Designing an antibody against human COA8

The target is human cytochrome c oxidase assembly factor 8 (COA8). The site is a helical surface rich in charged and polar side chains, and the binder is an antibody Fv.

Target sequence: APERGAERRDTAPSGVSRFCPPRKSCHDWIGPPDKYSNLRPVHFYIPENESPLEQKLRKLRQETQEWNQQFWANQNLTFSKEKEEFIHSRLKTKGLGLRTESGQKATLNAEEMADFYKEFLSKNFQKHMYYNRDWYKRNFAITFFMGKVALERIWNKLKQKQKKRSN

Starting design: VH: EVQLVESGGGLVQPGRSLRLSCAASGFTFSSYAMNWVRQAPGKGLEWVSYISGSGGSTSYADSVQGRFTISRDNGKNSLYLQMNSLRAEDTALYFCARDTEYGSWSFDYWGQGTMVTVSS VL: QSELTQPRSVSGSPGQSVTISCTGTSSNIGAGYDVHWYQQHPGKAPKLLISDNSNRPSGVPDRFSGSKSGNTASLTISGLQAEDEADYYCQSYESSLDAYVFGTGTDVTVL

In silico complex, binder last:
């Protein structure tokens, strides 16, 4: 896939101390947790003589990280929103306001909240099944490309030994 | 069944703007990078732009760099192309194409296209 | 700007084999990037015919085959049929532009 310079960008979240990889790092880096997904981003090293296979592997790992971060950020947001909507709906059905007479936010008891958690898990079951399937597909592809890159590096080492022998 | 349906094409004067949309269904949209590919009347295929599944990475052909912006809304299963400062040479049938997942870098599903005509 | 070179047209009689070449440079096909092939009937969207040089997606007849060597990829249609009359495009990745690149296209005619 086409890509321009994105792999070396600083991805540190806003409002957190900046994380900057070393200027001449030869290794991938793990940054601080993302504010919304709680996942730690990986900052991928781009070697100067990256092969087409190495480029495909790196882009696949970057795309998988972005996909995973987006999924969990969206799930966290959806959970919070639906929790508030559930509480509001149940309070309305009971004829209660959103705040107590003391002005504090009205809540539901543990048994009532258990209903929310069951409904949320049931409602999102299929979405999580598709996420798990896609997660395994992505990790299988990454492992496959890692194997191909490893074989390419072995083959290149053999070519270097053959070249030295002929001298 | 994978379906991609483009819309938003039309006749527009040079220098004006137009926004194309592509509605996706039948697959997990956010898991796939997406592309715009165009074909001028009687001409071949020309790649226009790319966006990663999450939307975190984009790329553009030199001919449209700085004028076109690709975007996506994964909550609506929709891909967009904002085309500014349109020129006569942008006249083409614009296809929405799904990038093959996991490193093949090919286009396995295409829409039928939406026609953009840039003329005085 | 960068294009992969294909012959403008190729023709054959039903049952014959035809081969379409796709020639690139050291910054695309020659660098080791894979080549993919698309079939486009008049008025229709392109359809992926061959991926990763030689892989046939599900539903593509086995009379279509692909290969790649050096800077050149080839698509071969064995046992040409009337419905194979279409335009064919190759596609790869151009590292110097960080861009996908298509071939110039080949019009296949069945005589």
């Amino acid at each position: 896939a086409p890509e321009r310079g994105a792999e070396r960008r600083d991805t540190a979240p806003s409002g957190v101390s900046r994380f900057c990889p070393p200027r001449k790092s030869c290794h991938d880096w793990i940054g601080p947790p993302d504010k919304y997904s709680n996942l730690r981003p990986v900052h991928f090293y781009i070697p100067e003589n990256e092969s087409p296979l190495e480029q495909k592997l790196r882009k696949l790992r970057q795309e998988t990280q972005e996909w995973n971060q987006q999924f969990w950020a969206n799930q966290n947001l959806t959970f919070s929103k639906e929790k508030e909507e559930f509480i509001h709906s149940r309070l309305k059905t009971k004829g209660l306001g959103l705040r107590t007479e003391s002005g504090q936010k009205a809540t539901l008891n543990a048994e009532e909240m258990a209903d929310f958690y069951k409904e949320f898990l049931s409602k999102n079951f299929q979405k999580h099944m598709y996420y798990n399937r896609d997660w395994y597909k992505r990790n299988f592809a990454i492992t496959f490309f890692m194997g191909k890159v490893a074989l390419e590096r072995i083959w290149n080492k053999l070519k270097q030994k053959q070249k030295k022998r002929s001298n | 069944e994978v379906q991609l349906v483009e819309s938003g094409g039309g006749l527009v004067q040079p220098g004006r703007s137009l926004r194309l949309s592509c509605a996706a269904s039948g697959f997990t949209f956010s898991s796939y990078a997406m592309n715009w590919v165009r074909q001028a009347p009687g001409k071949g295929l020309e790649w226009v732009s790319y966006i990663s599944g999450s939307g975190g990475s984009t790329s553009y052909a030199d001919s449209v760099q700085g004028r076109f912006t690709i975007s996506r809304d994964n909550g609506k299963n929709s891909l967009y192309l904002q085309m500014n400062s349109l020129r006569a040479e942008d006249t083409a049938l614009y296809f929405c194409a799904r990038d093959t997942e996991y490193g093949s870098w090919s286009f396995d599903y295409w829409g039928q296209g939406t026609m953009v005509t840039v003329s005085s | 700007q960068s294009e992969l070179t294909q012959p403008r047209s190729v023709s054959g009689s039903p049952g014959q084999s035809v081969t379409i070449s796709c020639t690139g440079t050291s910054s695309n096909i020659g660098a080791g990037y894979d080549v993919h092939w698309y079939q486009q009937h008049p008025g229709k969207a392109p359809k992926l015919l061959i991926s990763d040089n030689s892989n046939r997606p599900s539903g593509v007849p086995d009379r279509f085959s692909g290969s790649k060597s050096g800077n050149t990829a080839s698509l071969t249609i064995s046992g040409l049929q009337a419905e194979d009359e279409a335009d064919y495009y190759c596609q790869s990745y151009e590292s110097s532009l960080d861009a996908y690149v298509f071939g110039t296209g080949t019009d296949v005619t069945v005589l």

Antibody residues carry H: for the heavy chain or L: for the light chain, and unprefixed residues belong to COA8. Numbering is sequential along each chain. Every structure and outcome here is a computer prediction, with nothing measured in a lab.

In the starting model, H:Ser31 in CDR-H1 and H:Ser54 in CDR-H2 form hydrogen bonds to the target, while H:Tyr102 and H:Trp105 in CDR-H3 rest against it. Each design is compared with the baseline, the best design so far.

Q: Is the antibody predicted to bind better with H:Trp105Phe + L:Glu94Asp?

A: No, far worse. H:Trp105 lies against Ala1, Gln55, Lys56 and Lys59, whereas L:Glu94 in CDR-L3 has no stable contact. The mutant cannot be placed reliably, so its contacts are unknown. Phenylalanine may be too small to cover the long lysine side chains as tryptophan does, though this design alone cannot separate the two mutations.

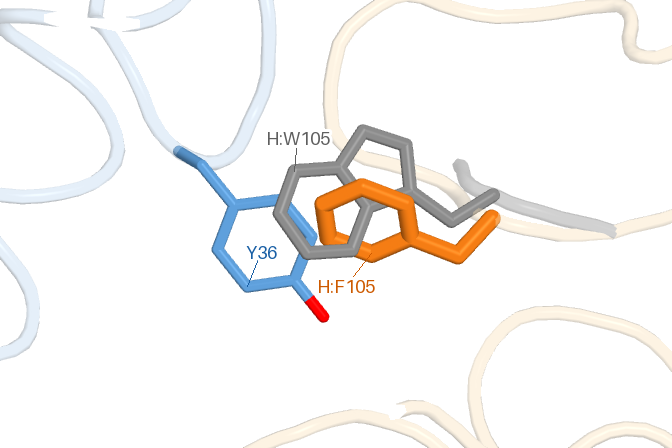
H:Trp105Phe is shown with target Tyr36, with the old side chain gray, the new one orange and the target blue. Throughout, dashed lines are the polar contacts of just the one model drawn; the text goes by what most predictions agree on, which may be fewer bonds.

Q: Is H:Ala33Ser + L:Glu94Asp predicted to bind better, worse or the same?

A: About the same, so the baseline stays. Neither position holds a contact before or after, although the H:Gly53 backbone gains a hydrogen bond to Glu63. L:Glu94Asp thus looks tolerated, which points to the missing tryptophan as the cause of the previous drop.

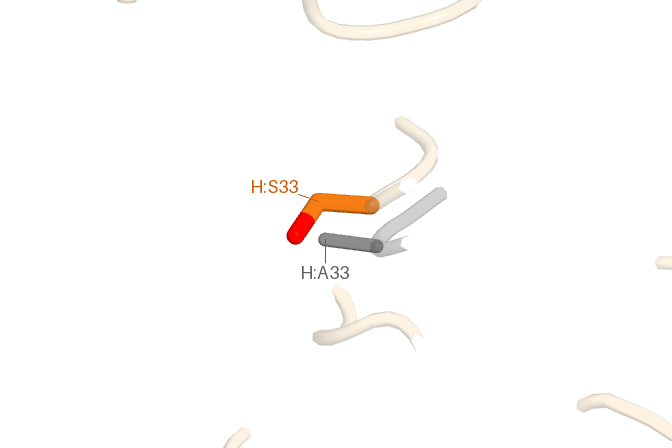
H:Ala33Ser is shown with no target residue near enough to draw.

Q: What verdict does H:Ser54Arg + L:Glu94Asp receive?

A: Unfavourable; predicted binding falls steeply. H:Ser54 sits against Glu66 and hydrogen-bonds to it, while its backbone bonds to Gln70. Arginine might seem a natural partner for glutamate, yet the model finds no convincing arrangement. The long side chain probably does not fit where serine approaches so closely.

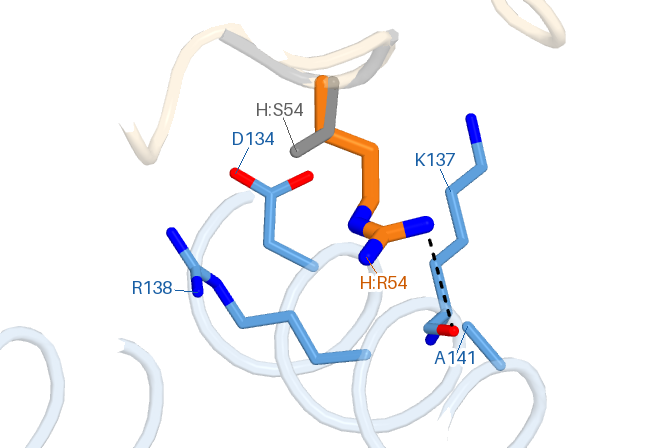
H:Ser54Arg is shown with target Asp134, Lys137, Arg138 and Ala141.

Q: Does modelled binding improve with H:Ser31Asn + L:Glu94Asp?

A: No, it is far worse. H:Ser31 hydrogen-bonds to Trp67 and Asp134, and through its backbone to Arg138. The mutant's position on the target is uncertain. Asparagine is also polar, but its extra bulk and different geometry may disrupt this network.

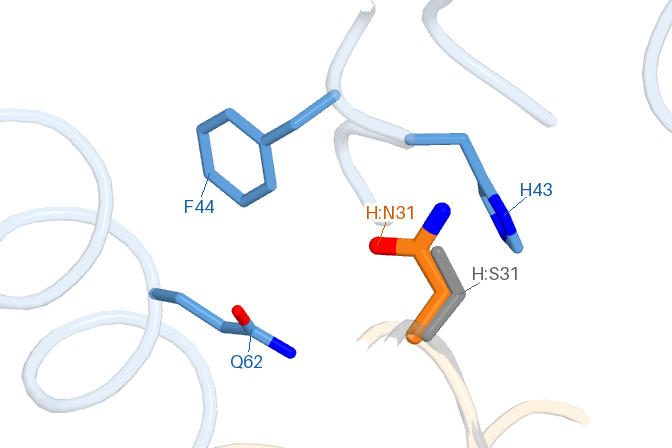
H:Ser31Asn is shown with target His43, Phe44 and Gln62.

Q: Is predicted binding better, worse or the same with H:Ala33Gly + H:Gly53Ser + H:Arg98Lys + H:Tyr102Trp + L:Glu94Asp?

A: Better, and all five enter the baseline. Where H:Gly53 only grazes Gln70, serine also brushes Glu63, Trp67 and Arg138, and neighbouring H:Ser52 now packs against Glu63. H:Tyr102Trp trades packing against Leu60, Lys137 and Arg138 for light contact with Ala141 and Phe145. The other three positions make no lasting contact either way. A closer CDR-H2 fit may help, but no single mutation can take the credit.

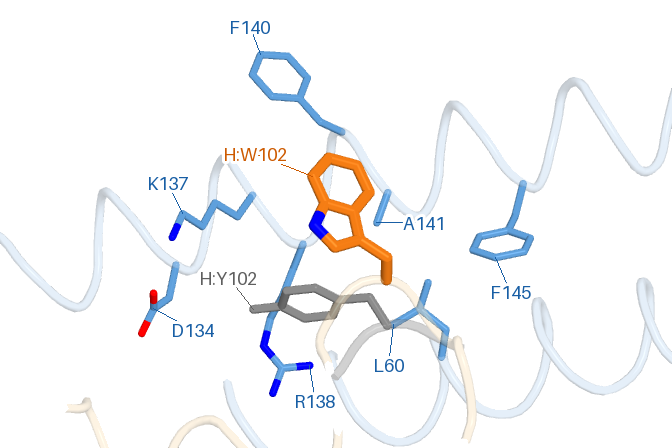
H:Tyr102Trp is shown with target Leu60, Lys137, Arg138, Ala141 and Phe145.

Q: What is the verdict on H:Trp102Tyr + L:Gly32Asp?

A: Slightly unfavourable; predicted binding dips. H:Tyr102 keeps a faint contact with Phe145 but not Ala141, and position L:32 skims Pro52 with either residue. H:Tyr50 gains packing against Glu63, but Gln70 loses its hydrogen bonds to the H:Ser54 backbone and framework residue H:Asn74, which may account for the dip.

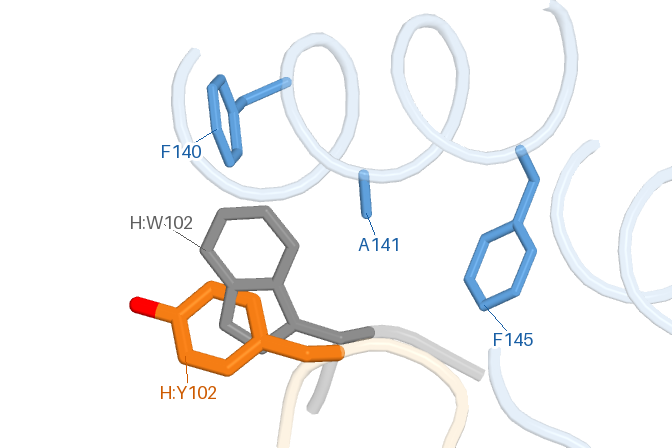
H:Trp102Tyr is shown with target Phe140, Ala141 and Phe145.

Q: Is the antibody expected to bind better with H:Glu101Tyr + H:Trp102Tyr?

A: No, slightly worse. H:Glu101 forms a salt bridge with Lys137, which its tyrosine replacement hardly reaches. H:Tyr102 now packs against that lysine, and H:Asn74 again loses its bond to Gln70. The added packing may not repay the lost polar contacts.

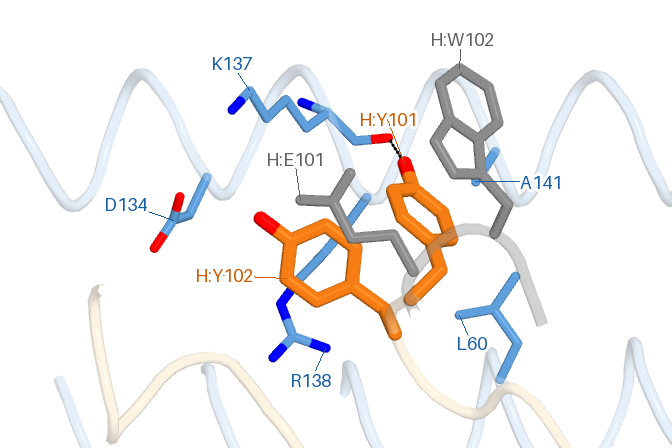
H:Glu101Tyr + H:Trp102Tyr is shown with target Leu60, Asp134, Lys137 and Arg138.

Q: Is H:Ser59Glu + H:Trp102Phe + H:Ser106Ala + L:Tyr100His predicted to bind better, worse or the same?

A: Better, and this becomes the baseline. H:Ser59 has no stable partner, whereas glutamate reaches Lys59 of the target to form a salt bridge. H:Phe102 exchanges tryptophan's glancing contacts for packing against Lys137 and Arg138, whose hydrocarbon stems suit an aromatic ring. Positions H:106 and L:100 remain without steady contacts, and L:Tyr33 gains packing against Gln55. Both the bridge and the ring are plausible contributors.

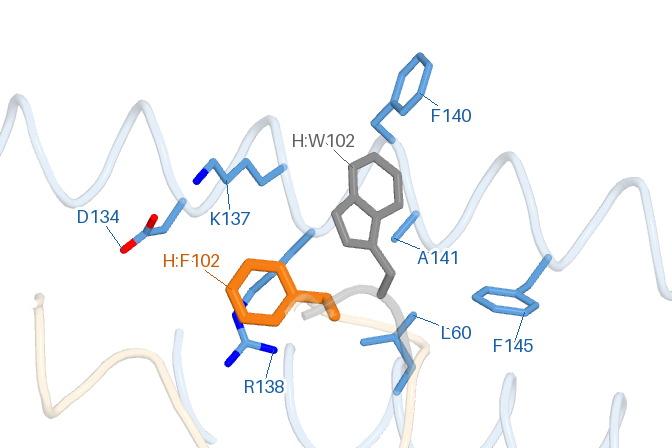
H:Trp102Phe is shown with target Leu60, Asp134, Lys137, Arg138, Ala141 and Phe145.

Q: What verdict would you give H:Thr100Tyr + L:His100Tyr?

A: Neutral; predicted binding is flat and the baseline stands. Neither position engages the target before or after. The H:Ser57 hydrogen bond to Glu66 and the H:Glu59 salt bridge both disappear, a warning against giving that bridge too much credit.

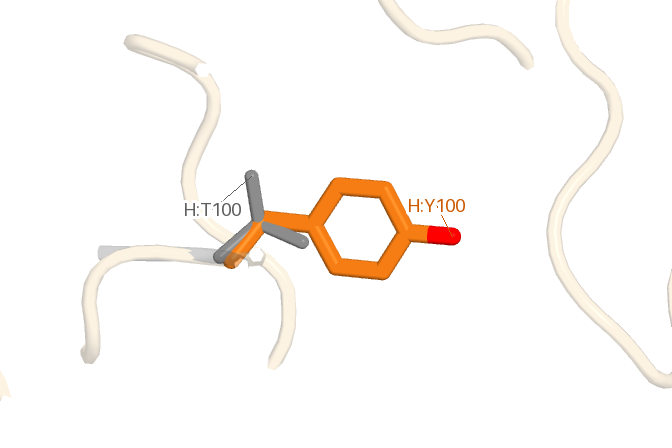
H:Thr100Tyr is shown with no target residue near enough to draw.

Q: Does computed binding improve with H:Thr100Tyr + H:Ser104Tyr + H:Ala106Ser?

A: Yes, slightly, and all three are carried forward. H:Ser104 brushes Lys56, but none of the three new CDR-H3 residues makes a persistent contact. Elsewhere, H:Tyr50 gains packing against Glu63. The effect may be indirect, since contacts at the mutated positions do not explain it.

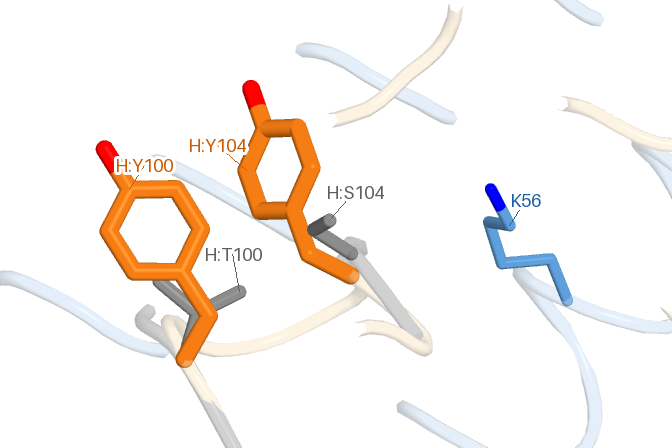
H:Thr100Tyr + H:Ser104Tyr is shown with target Lys56.

Q: Is modelled binding better, worse or the same with H:Tyr104Ser + L:Ala99Gly + L:His100Tyr?

A: About the same, so none is kept. H:Ser104 regains its light touch on Lys56, and neither light-chain position has a stable partner before or after. Hydrogen bonds appear from H:Ser31 to Trp67 and from L:Tyr93 to Gln55 and Lys59. They may add little because polar groups give up bonds to water to form them.

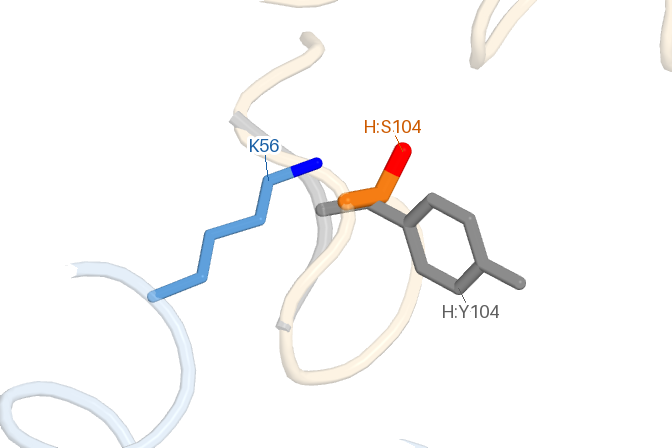
H:Tyr104Ser is shown with target Lys56.

Q: What is the verdict on H:Phe102Trp alone?

A: Unfavourable; predicted binding goes down. Both rings lie against Asp134, Lys137 and Arg138. With tryptophan, H:Ser52 gains a hydrogen bond to Glu66 while H:Tyr50 loses its packing against Glu63. This design isolates a preference for phenylalanine in this baseline, perhaps because the larger ring alters how the other loops settle.

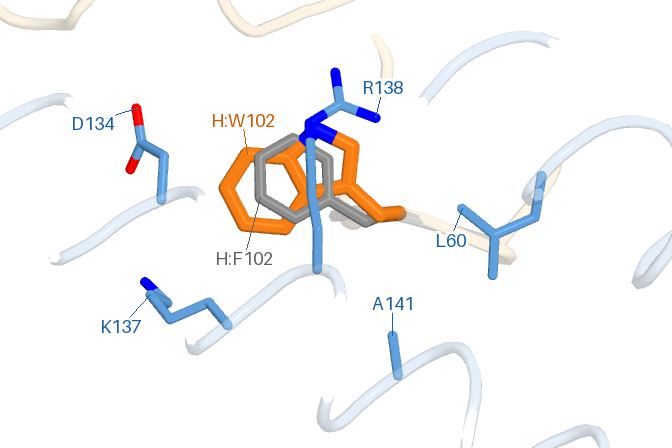
H:Phe102Trp is shown with target Leu60, Asp134, Lys137, Arg138 and Ala141.

Q: Is the antibody predicted to bind better with H:Tyr104Thr + L:His100Tyr?

A: No, about the same, and the baseline holds. Unlike tyrosine, H:Thr104 just reaches Lys56, while position L:100 stays uninvolved. H:Phe102 loses its packing against Asp134, and L:Asp52 its salt bridge with Lys56, at no evident cost. Position H:104 appears to tolerate quite different side chains.

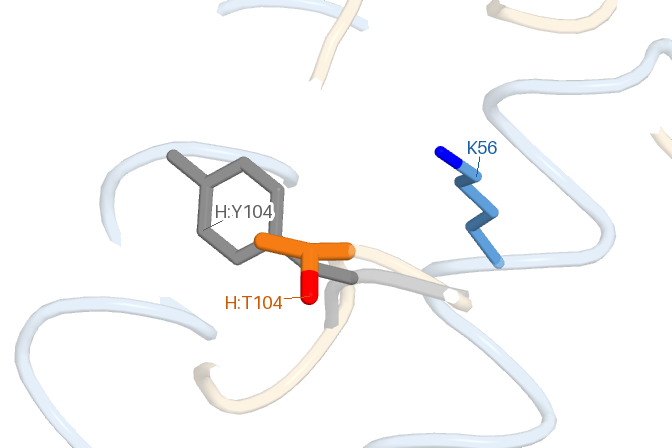
H:Tyr104Thr is shown with target Lys56.

Q: Is H:Ser31Lys expected to bind better, worse or the same?

A: Far worse. Lysine keeps the backbone bond to Arg138 and lies against Asp134 and Lys137, but it loses serine's hydrogen bond to Asp134 and brings positive charge close to Arg133 and Lys137. The antibody shifts, gaining contacts with Glu66 and Trp67 while losing some with Gln70, along with H:Phe102's packing against Asp134. Repulsion probably contributes, but neutral asparagine also fares badly here, suggesting that serine's small size and hydroxyl matter.

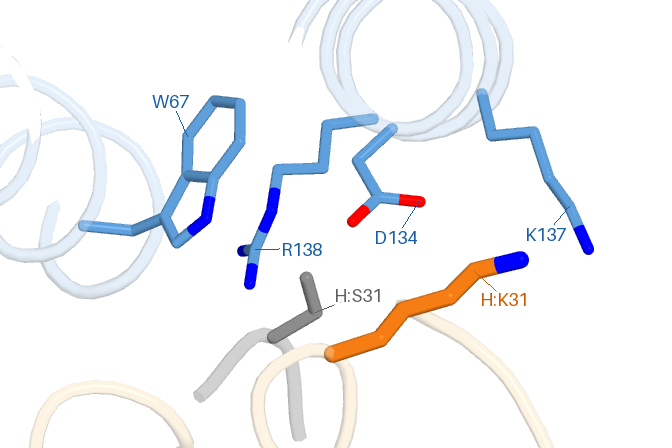
H:Ser31Lys is shown with target Trp67, Asp134, Lys137 and Arg138.

The best design overall carries H:Ala33Gly + H:Gly53Ser + H:Ser59Glu + H:Arg98Lys + H:Thr100Tyr + H:Tyr102Phe + H:Ser104Tyr + L:Glu94Asp + L:Tyr100His. It is predicted to bind far better than the start, and its interface is modelled with confidence.

Final design: VH: EVQLVESGGGLVQPGRSLRLSCAASGFTFSSYGMNWVRQAPGKGLEWVSYISSSGGSTEYADSVQGRFTISRDNGKNSLYLQMNSLRAEDTALYFCAKDYEFGYWSFDYWGQGTMVTVSS VL: QSELTQPRSVSGSPGQSVTISCTGTSSNIGAGYDVHWYQQHPGKAPKLLISDNSNRPSGVPDRFSGSKSGNTASLTISGLQAEDEADYYCQSYDSSLDAHVFGTGTDVTVL

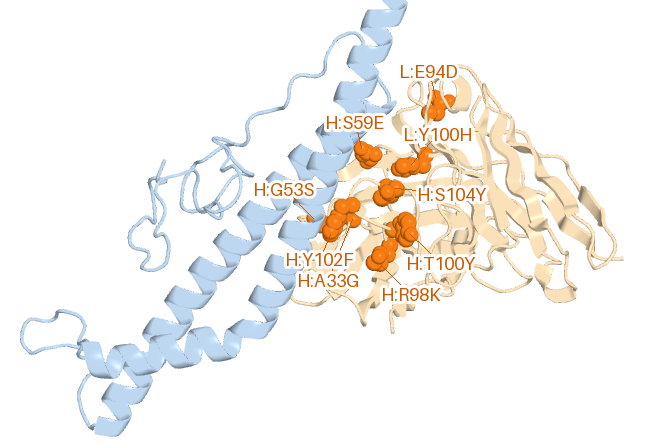
The final complex shows the target in pale blue and the antibody in pale orange, with side chains that differ from the start as orange spheres.

Against this target, the predictions favour small hydroxyl side chains where the loops approach the helices closely: H:Ser31 at Asp134 and Arg138, and H:Ser54 at Glu66 and Gln70. They also favour aromatic rings across long polar side chains, with H:Trp105 over Gln55, Lys56 and Lys59, and H:Phe102 over Asp134, Lys137 and Arg138.

Supporting contacts, none tested alone, include hydrogen bonds from H:Thr28 to Arg133, H:Tyr50 to Glu63, H:Ser53 to Arg138, H:Asn74 to Gln70 and L:Tyr33 to Gln55. Acidic residues meet the target's lysines, with H:Glu59 at Lys59 and both L:Asp34 and L:Asp52 at Lys56.

The predictions argue against longer or positively charged residues at H:31, arginine at H:54, a smaller ring at H:105, and tryptophan in place of phenylalanine at H:102.